A binder for the bacterial DUF2442 domain-containing protein faced a mixed surface, with nonpolar side chains on helices lying beside loops rich in polar and charged groups. Covering such a site meant burying the former while finding partners for the latter as they lost water. A series of nanobody variants met this problem one swap at a time, each compared with the incumbent, the best design so far. All structures and binding outcomes here were computed, not measured.

Target sequence: MLLDVVKVTPSEHRWLVLDFENGEKRCFDMRPLLDQKPWDRIKSATLFERVFIENGTVAWPGNIDIAPETLYDLSVPVPS

Starting nanobody: DVQLVESGGGLVQPGGSLRLSCAASGFTYVTVSVGWFRQAPGKEREFIGAINGGTGNTYYEVSEKGRFTISRDNSKNTLYLQMNSLRPEDTAVYYCAALRFVSITELYMYWGQGTLVTVSS

Residues were numbered sequentially along each chain, without an antibody numbering scheme.

The first step was Met109→Tyr in the binder's CDR3, where methionine only grazed the target's Gln36. Following the swap, the complex showed improved predicted binding, and the variant became the incumbent. Tyrosine made equally slight contact with Gln36, so the contacts did not explain the gain.

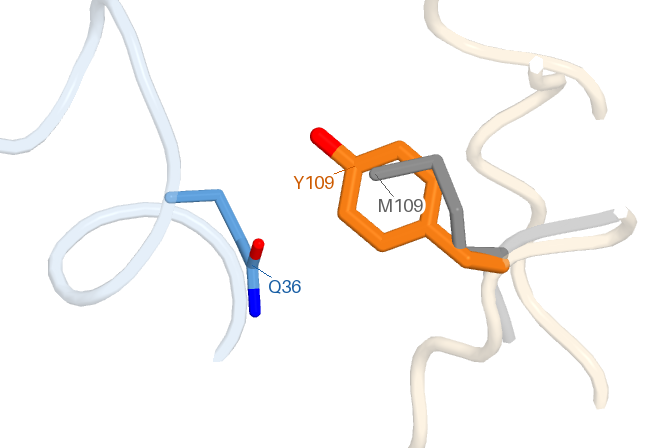
Met109→Tyr beside Gln36, with the old side chain in gray, the new one in orange and the target residue in blue. Dashes in these pictures mark polar contacts in a single prediction; the text goes by what most predictions agree on, which may be fewer bonds.

Val32→Tyr replaced a CDR1 valine that rested against the target's Leu33, Trp39 and Thr70. Introducing it greatly decreased the predicted affinity, and valine stayed. The variant could not be placed reliably on the target, perhaps because the space that held valine had no room for a ring.

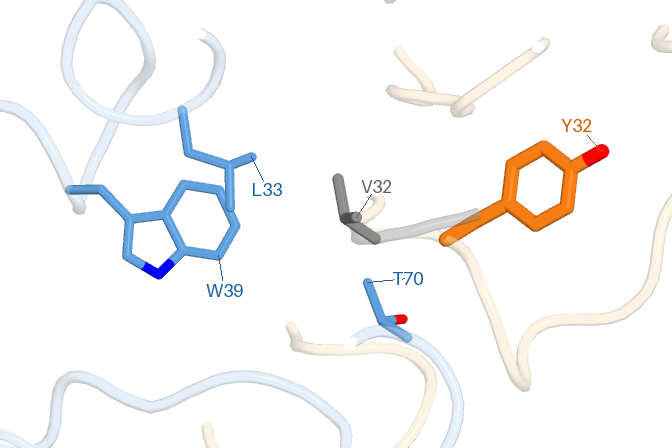
Val32→Tyr with the target's Leu33, Trp39 and Thr70.

Tyr59→Leu altered CDR2. The tyrosine lay against the target's Pro38, Asn63 and Ile64, and hydrogen-bonded to the backbone of Asn63 and to both backbone and side chain of Asp65. Computed binding was far worse than the incumbent's, and the swap was dropped. No dependable arrangement of the complex emerged. Leucine lacked both the flat ring and the hydroxyl, and either loss may have mattered.

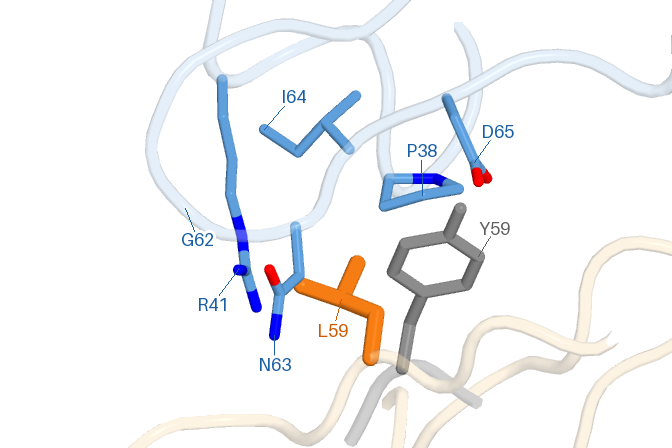
Tyr59→Leu with the target's Pro38, Asn63, Ile64 and Asp65.

Tyr59→Asp exchanged the same tyrosine, with its contacts to the target's Pro38 and the loop from Asn63 to Asp65, for a short acid. This binder was expected to bind less tightly, so tyrosine remained. Aspartate still touched Pro38 and formed a salt bridge with the target's Arg41, but an ion pair apparently could not repay the lost packing and hydrogen bonds along the loop.

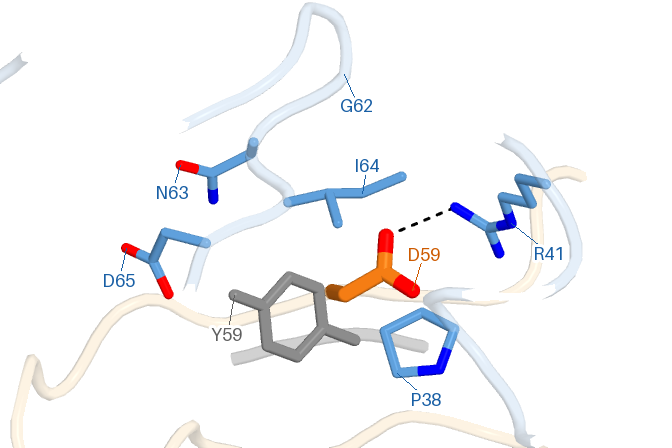
Tyr59→Asp with the target's Pro38, Arg41 and Gly62 through Asp65.

Ile104→Gly removed a CDR3 side chain that leaned on the target's Leu74. When it was introduced, modelled binding weakened, and the incumbent stood. Glycine scarcely reached Leu74. The binder's Tyr59 also gained contact with the target's Arg41 while losing Ile64 and its hydrogen bonds to the backbone of Asn63 and Asp65. Lost packing and a more flexible CDR3 were both plausible causes.

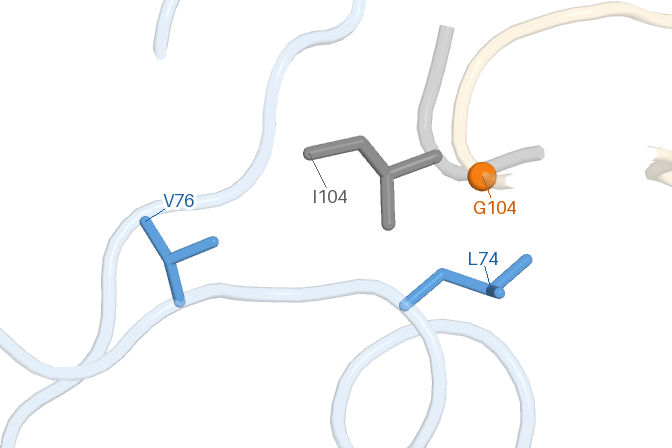
Ile104→Gly with the target's Leu74 and Val76.

Ile104→Arg put a long, positively charged side chain where isoleucine met the target's Leu74. Following this swap, the complex showed better predicted binding, and Arg104 joined Tyr109 in the incumbent. Arginine kept Leu74 and extended to the target's Val76, probably using its hydrocarbon stem as a packing surface. Its charge may also have suited the nearby Asp73 of the target, although no salt bridge appeared.

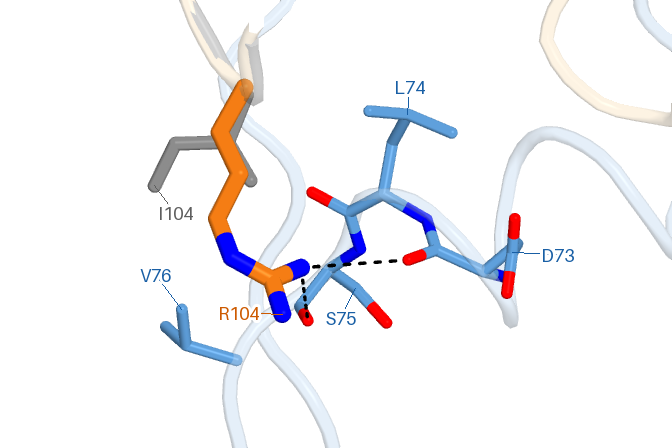
Ile104→Arg with the target's Asp73, Leu74, Ser75 and Val76.

Phe101→Val shortened a CDR3 residue seated among the target's Phe28, Pro32, Leu33, Thr70 and Leu74. Introducing valine sharply lowered the computed affinity, and phenylalanine was kept. The variant had no well-defined position on the target, which suggested that valine was too small to span this largely nonpolar patch.

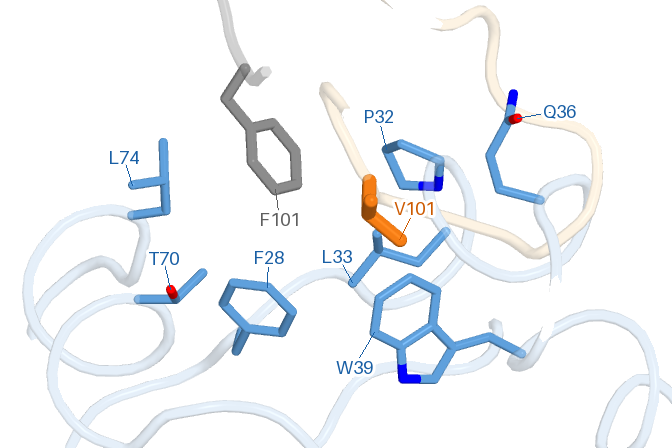
Phe101→Val laid onto the earlier design's pose, with the target's Phe28, Pro32, Leu33, Thr70 and Leu74.

Tyr59→Leu was then applied to the incumbent carrying Arg104, in which the tyrosine's contacts had narrowed to the target's Pro38. Predicted binding fell far below that of the incumbent, which kept Tyr59. Once more the complex could not be modelled with confidence. The ring may have mattered more than its sparse contacts in this structure implied.

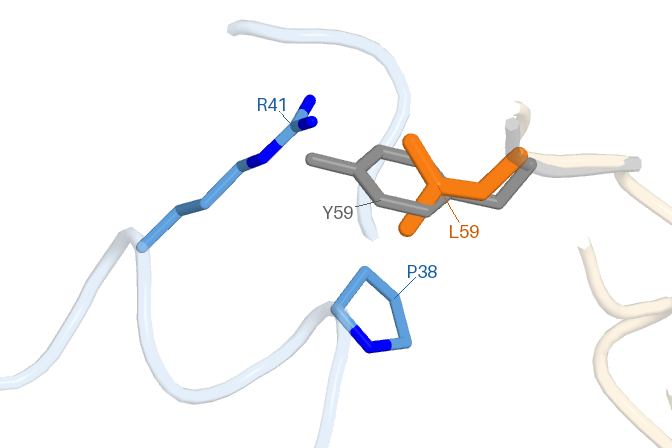
Tyr59→Leu laid onto the earlier design's pose, with the target's Pro38 and Arg41.

Val32→Trp brought a large indole to the place where valine now touched the target's Leu33 and Trp39. The resulting binder was expected to bind much less tightly and was set aside. As with tyrosine here, no credible bound structure was obtained, strengthening the inference that this position had a size limit.

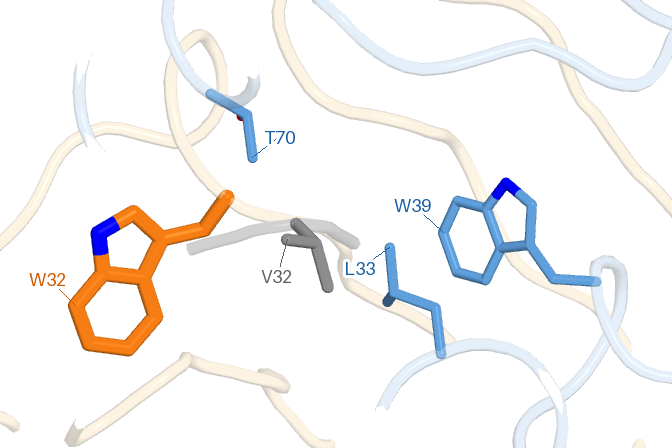
Val32→Trp laid onto the earlier design's pose, with the target's Leu33, Trp39 and Thr70.

Leu107→Phe changed a CDR3 leucine that covered the target's Pro32 and Leu33. When the ring was introduced, predicted binding was greatly weakened, and leucine was retained. The binding geometry became uncertain, leaving no new contacts to interpret. A broad, rigid ring may have fitted poorly despite being nonpolar like leucine.

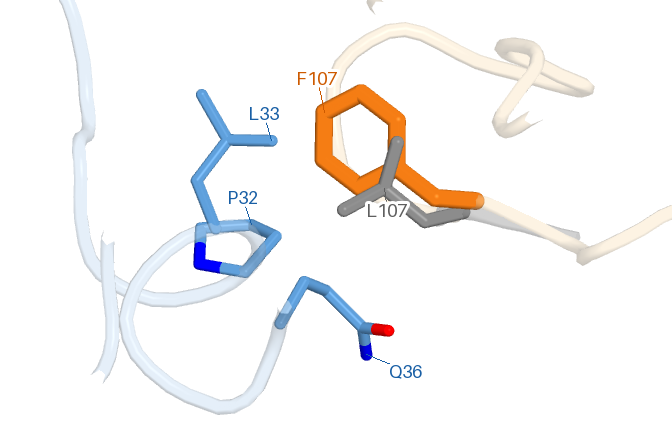
Leu107→Phe with the target's Pro32, Leu33 and Gln36.

Tyr29→Ser took away a CDR1 ring that lay on the target's Asp73. Following the swap, the modelled complex showed improved binding, and Ser29 was carried forward. Serine touched both Glu69 and Asp73 of the target, hydrogen-bonded to Asp73, and made a backbone hydrogen bond to Thr70. The smaller residue probably let CDR1 settle against this helix, with its hydroxyl within reach of the carboxylate.

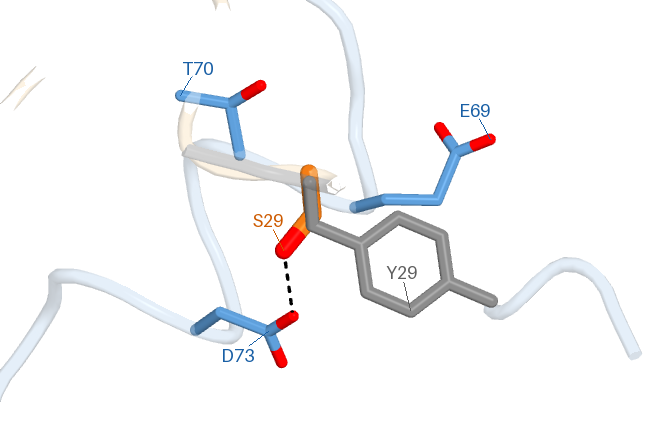
Tyr29→Ser with the target's Glu69, Thr70 and Asp73.

Val30→Thr exchanged a methyl group for a hydroxyl in the neighboring binder residue, which contacted the target's Leu74. Introducing it steeply reduced the predicted affinity, so valine stayed. No trustworthy placement of the binder resulted. Because the two residues were nearly alike in shape, the likelier cause was the cost of setting a polar group against leucine.

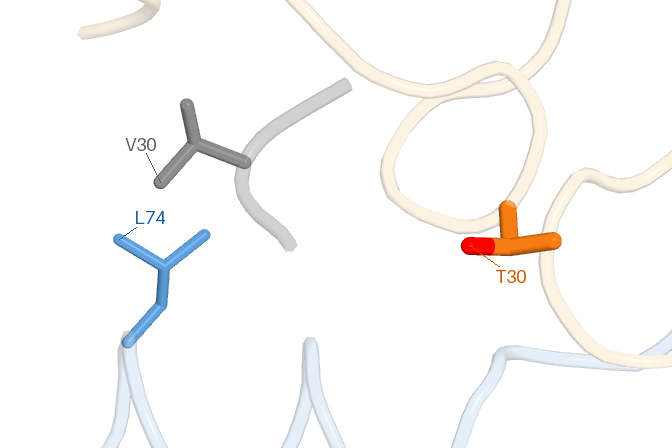
Val30→Thr laid onto the earlier design's pose, with the target's Leu74.

Asn52→His replaced a CDR2 amide that hydrogen-bonded to the side chain and backbone of the target's Asp65. Computed binding was about equal to the incumbent's, and asparagine remained. Histidine gave up those bonds and rested on the target's Pro38 and Trp39. The binder's Asn57 gained packing and a hydrogen bond with the target's Asn63, and its Tyr59 reached the target's Arg41. Meanwhile the binder's Val30 lost the target's Leu74, and its Thr55 no longer packed against the target's Asp65 and Ala67. Gains and losses appeared to cancel.

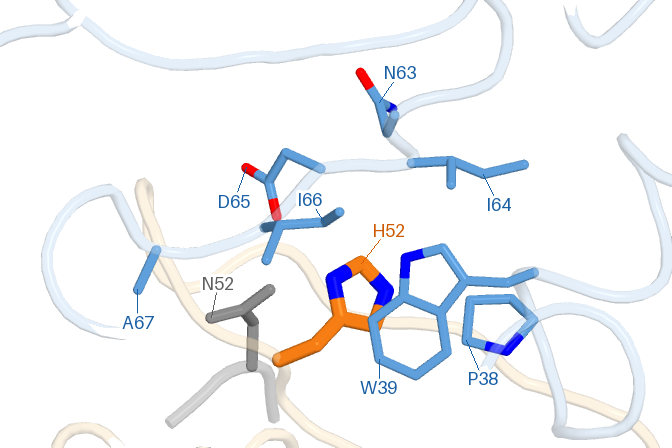
Asn52→His with the target's Pro38, Trp39 and Asn63 through Ala67.

Phe101→Leu substituted an aliphatic side chain for the ring among the target's Phe28, Pro32, Leu33, Thr70 and Leu74. This binder was predicted to bind far less tightly and was not kept. Leucine held Phe28, Pro32 and Leu74 but missed Leu33 and Thr70. The binder's Arg104 also lost the target's Leu74, while its Leu107 picked up the target's Gln36. Partial coverage of the patch seemed insufficient.

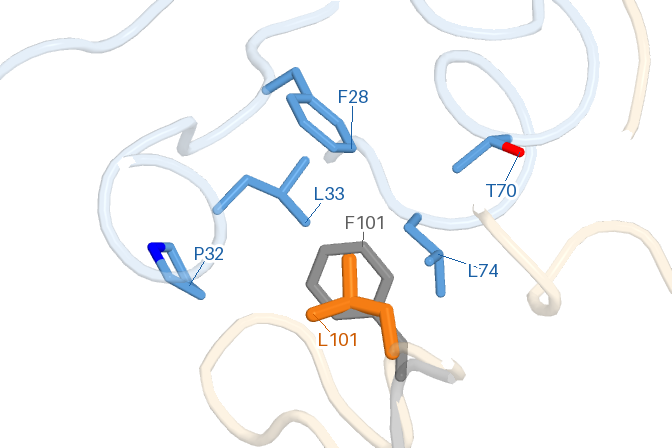
Phe101→Leu with the target's Phe28, Pro32, Leu33, Thr70 and Leu74.

Arg104→Asp shortened the side chain lying across the target's Leu74 and Val76 and reversed its charge. When it entered the incumbent, modelled binding weakened, so arginine was retained. Aspartate merely brushed Leu74. Like glycine, it probably lacked the reach to pack there, and its charge may have been unwelcome on an acidic target.

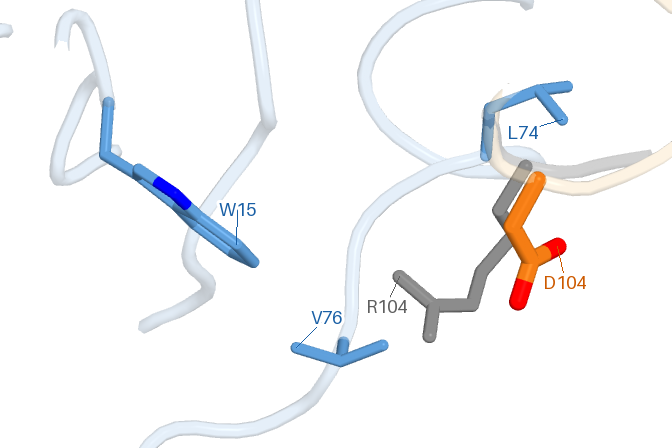
Arg104→Asp with the target's Trp15, Leu74 and Val76.

Phe101→Ile placed a β-branched residue where the ring met the target's Phe28, Pro32, Leu33, Thr70 and Leu74. Introducing it greatly decreased the computed affinity, and the incumbent was unchanged. Isoleucine reached only Leu74, which the binder's Arg104 again lost. Taken with valine and leucine, this suggested that the patch called for the breadth of a ring as well as nonpolar character.

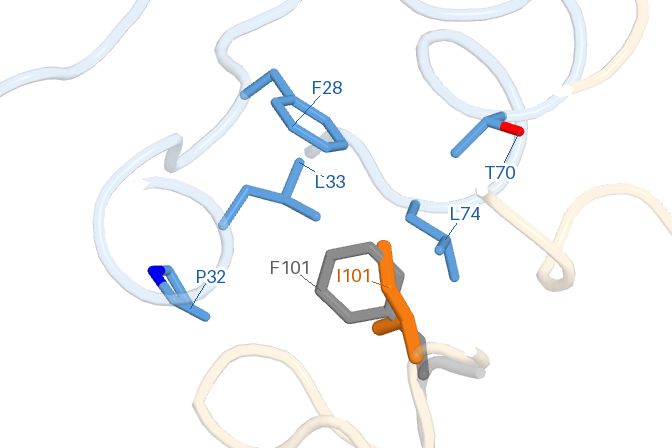
Phe101→Ile with the target's Phe28, Pro32, Leu33, Thr70 and Leu74.

The best design of the series carried Tyr29→Ser + Ile104→Arg + Met109→Tyr. Its predicted binding was far better than that of the starting nanobody, and its interface was modelled with moderate confidence.

Final nanobody: DVQLVESGGGLVQPGGSLRLSCAASGFTSVTVSVGWFRQAPGKEREFIGAINGGTGNTYYEVSEKGRFTISRDNSKNTLYLQMNSLRPEDTAVYYCAALRFVSRTELYYYWGQGTLVTVSS

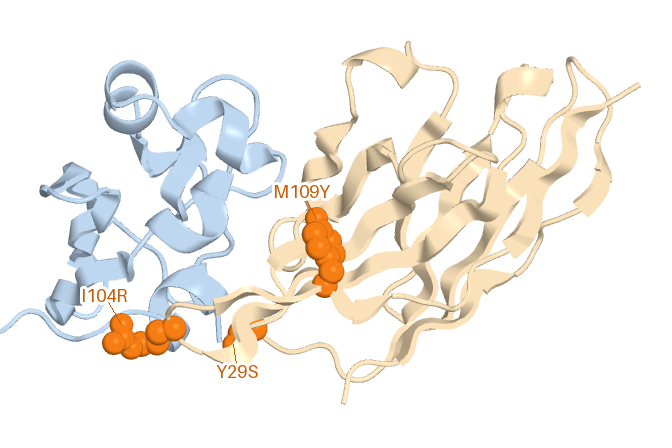
The whole final complex, with the target in pale blue, the binder in pale orange and the side chains that differ from the start as orange spheres.

Overall, the predictions favored a closely fitted nonpolar center. The binder's Phe101 spanned the target's Phe28, Pro32, Leu33, Thr70 and Leu74, flanked by small nonpolar side chains at binder positions 30 and 32 and leucine at 107. Around this center they favored tyrosine at 59 against the target's Pro38 and Asp65 loop, a small hydrogen-bonding residue at 29 facing the target's Asp73, and a long side chain such as arginine at 104 reaching the target's Leu74 and Val76. The binder's Asn52, Thr55 and Asn57 supplied hydrogen bonds to the target's Asp65, though histidine was tolerated at 52. Tyrosine was preferred to methionine at 109 for no evident reason. The changes to avoid, according to the predictions, were aromatic bulk at 32 or 107, a hydroxyl at 30, loss of the ring at 59 or 101, and a very short or acidic residue at 104.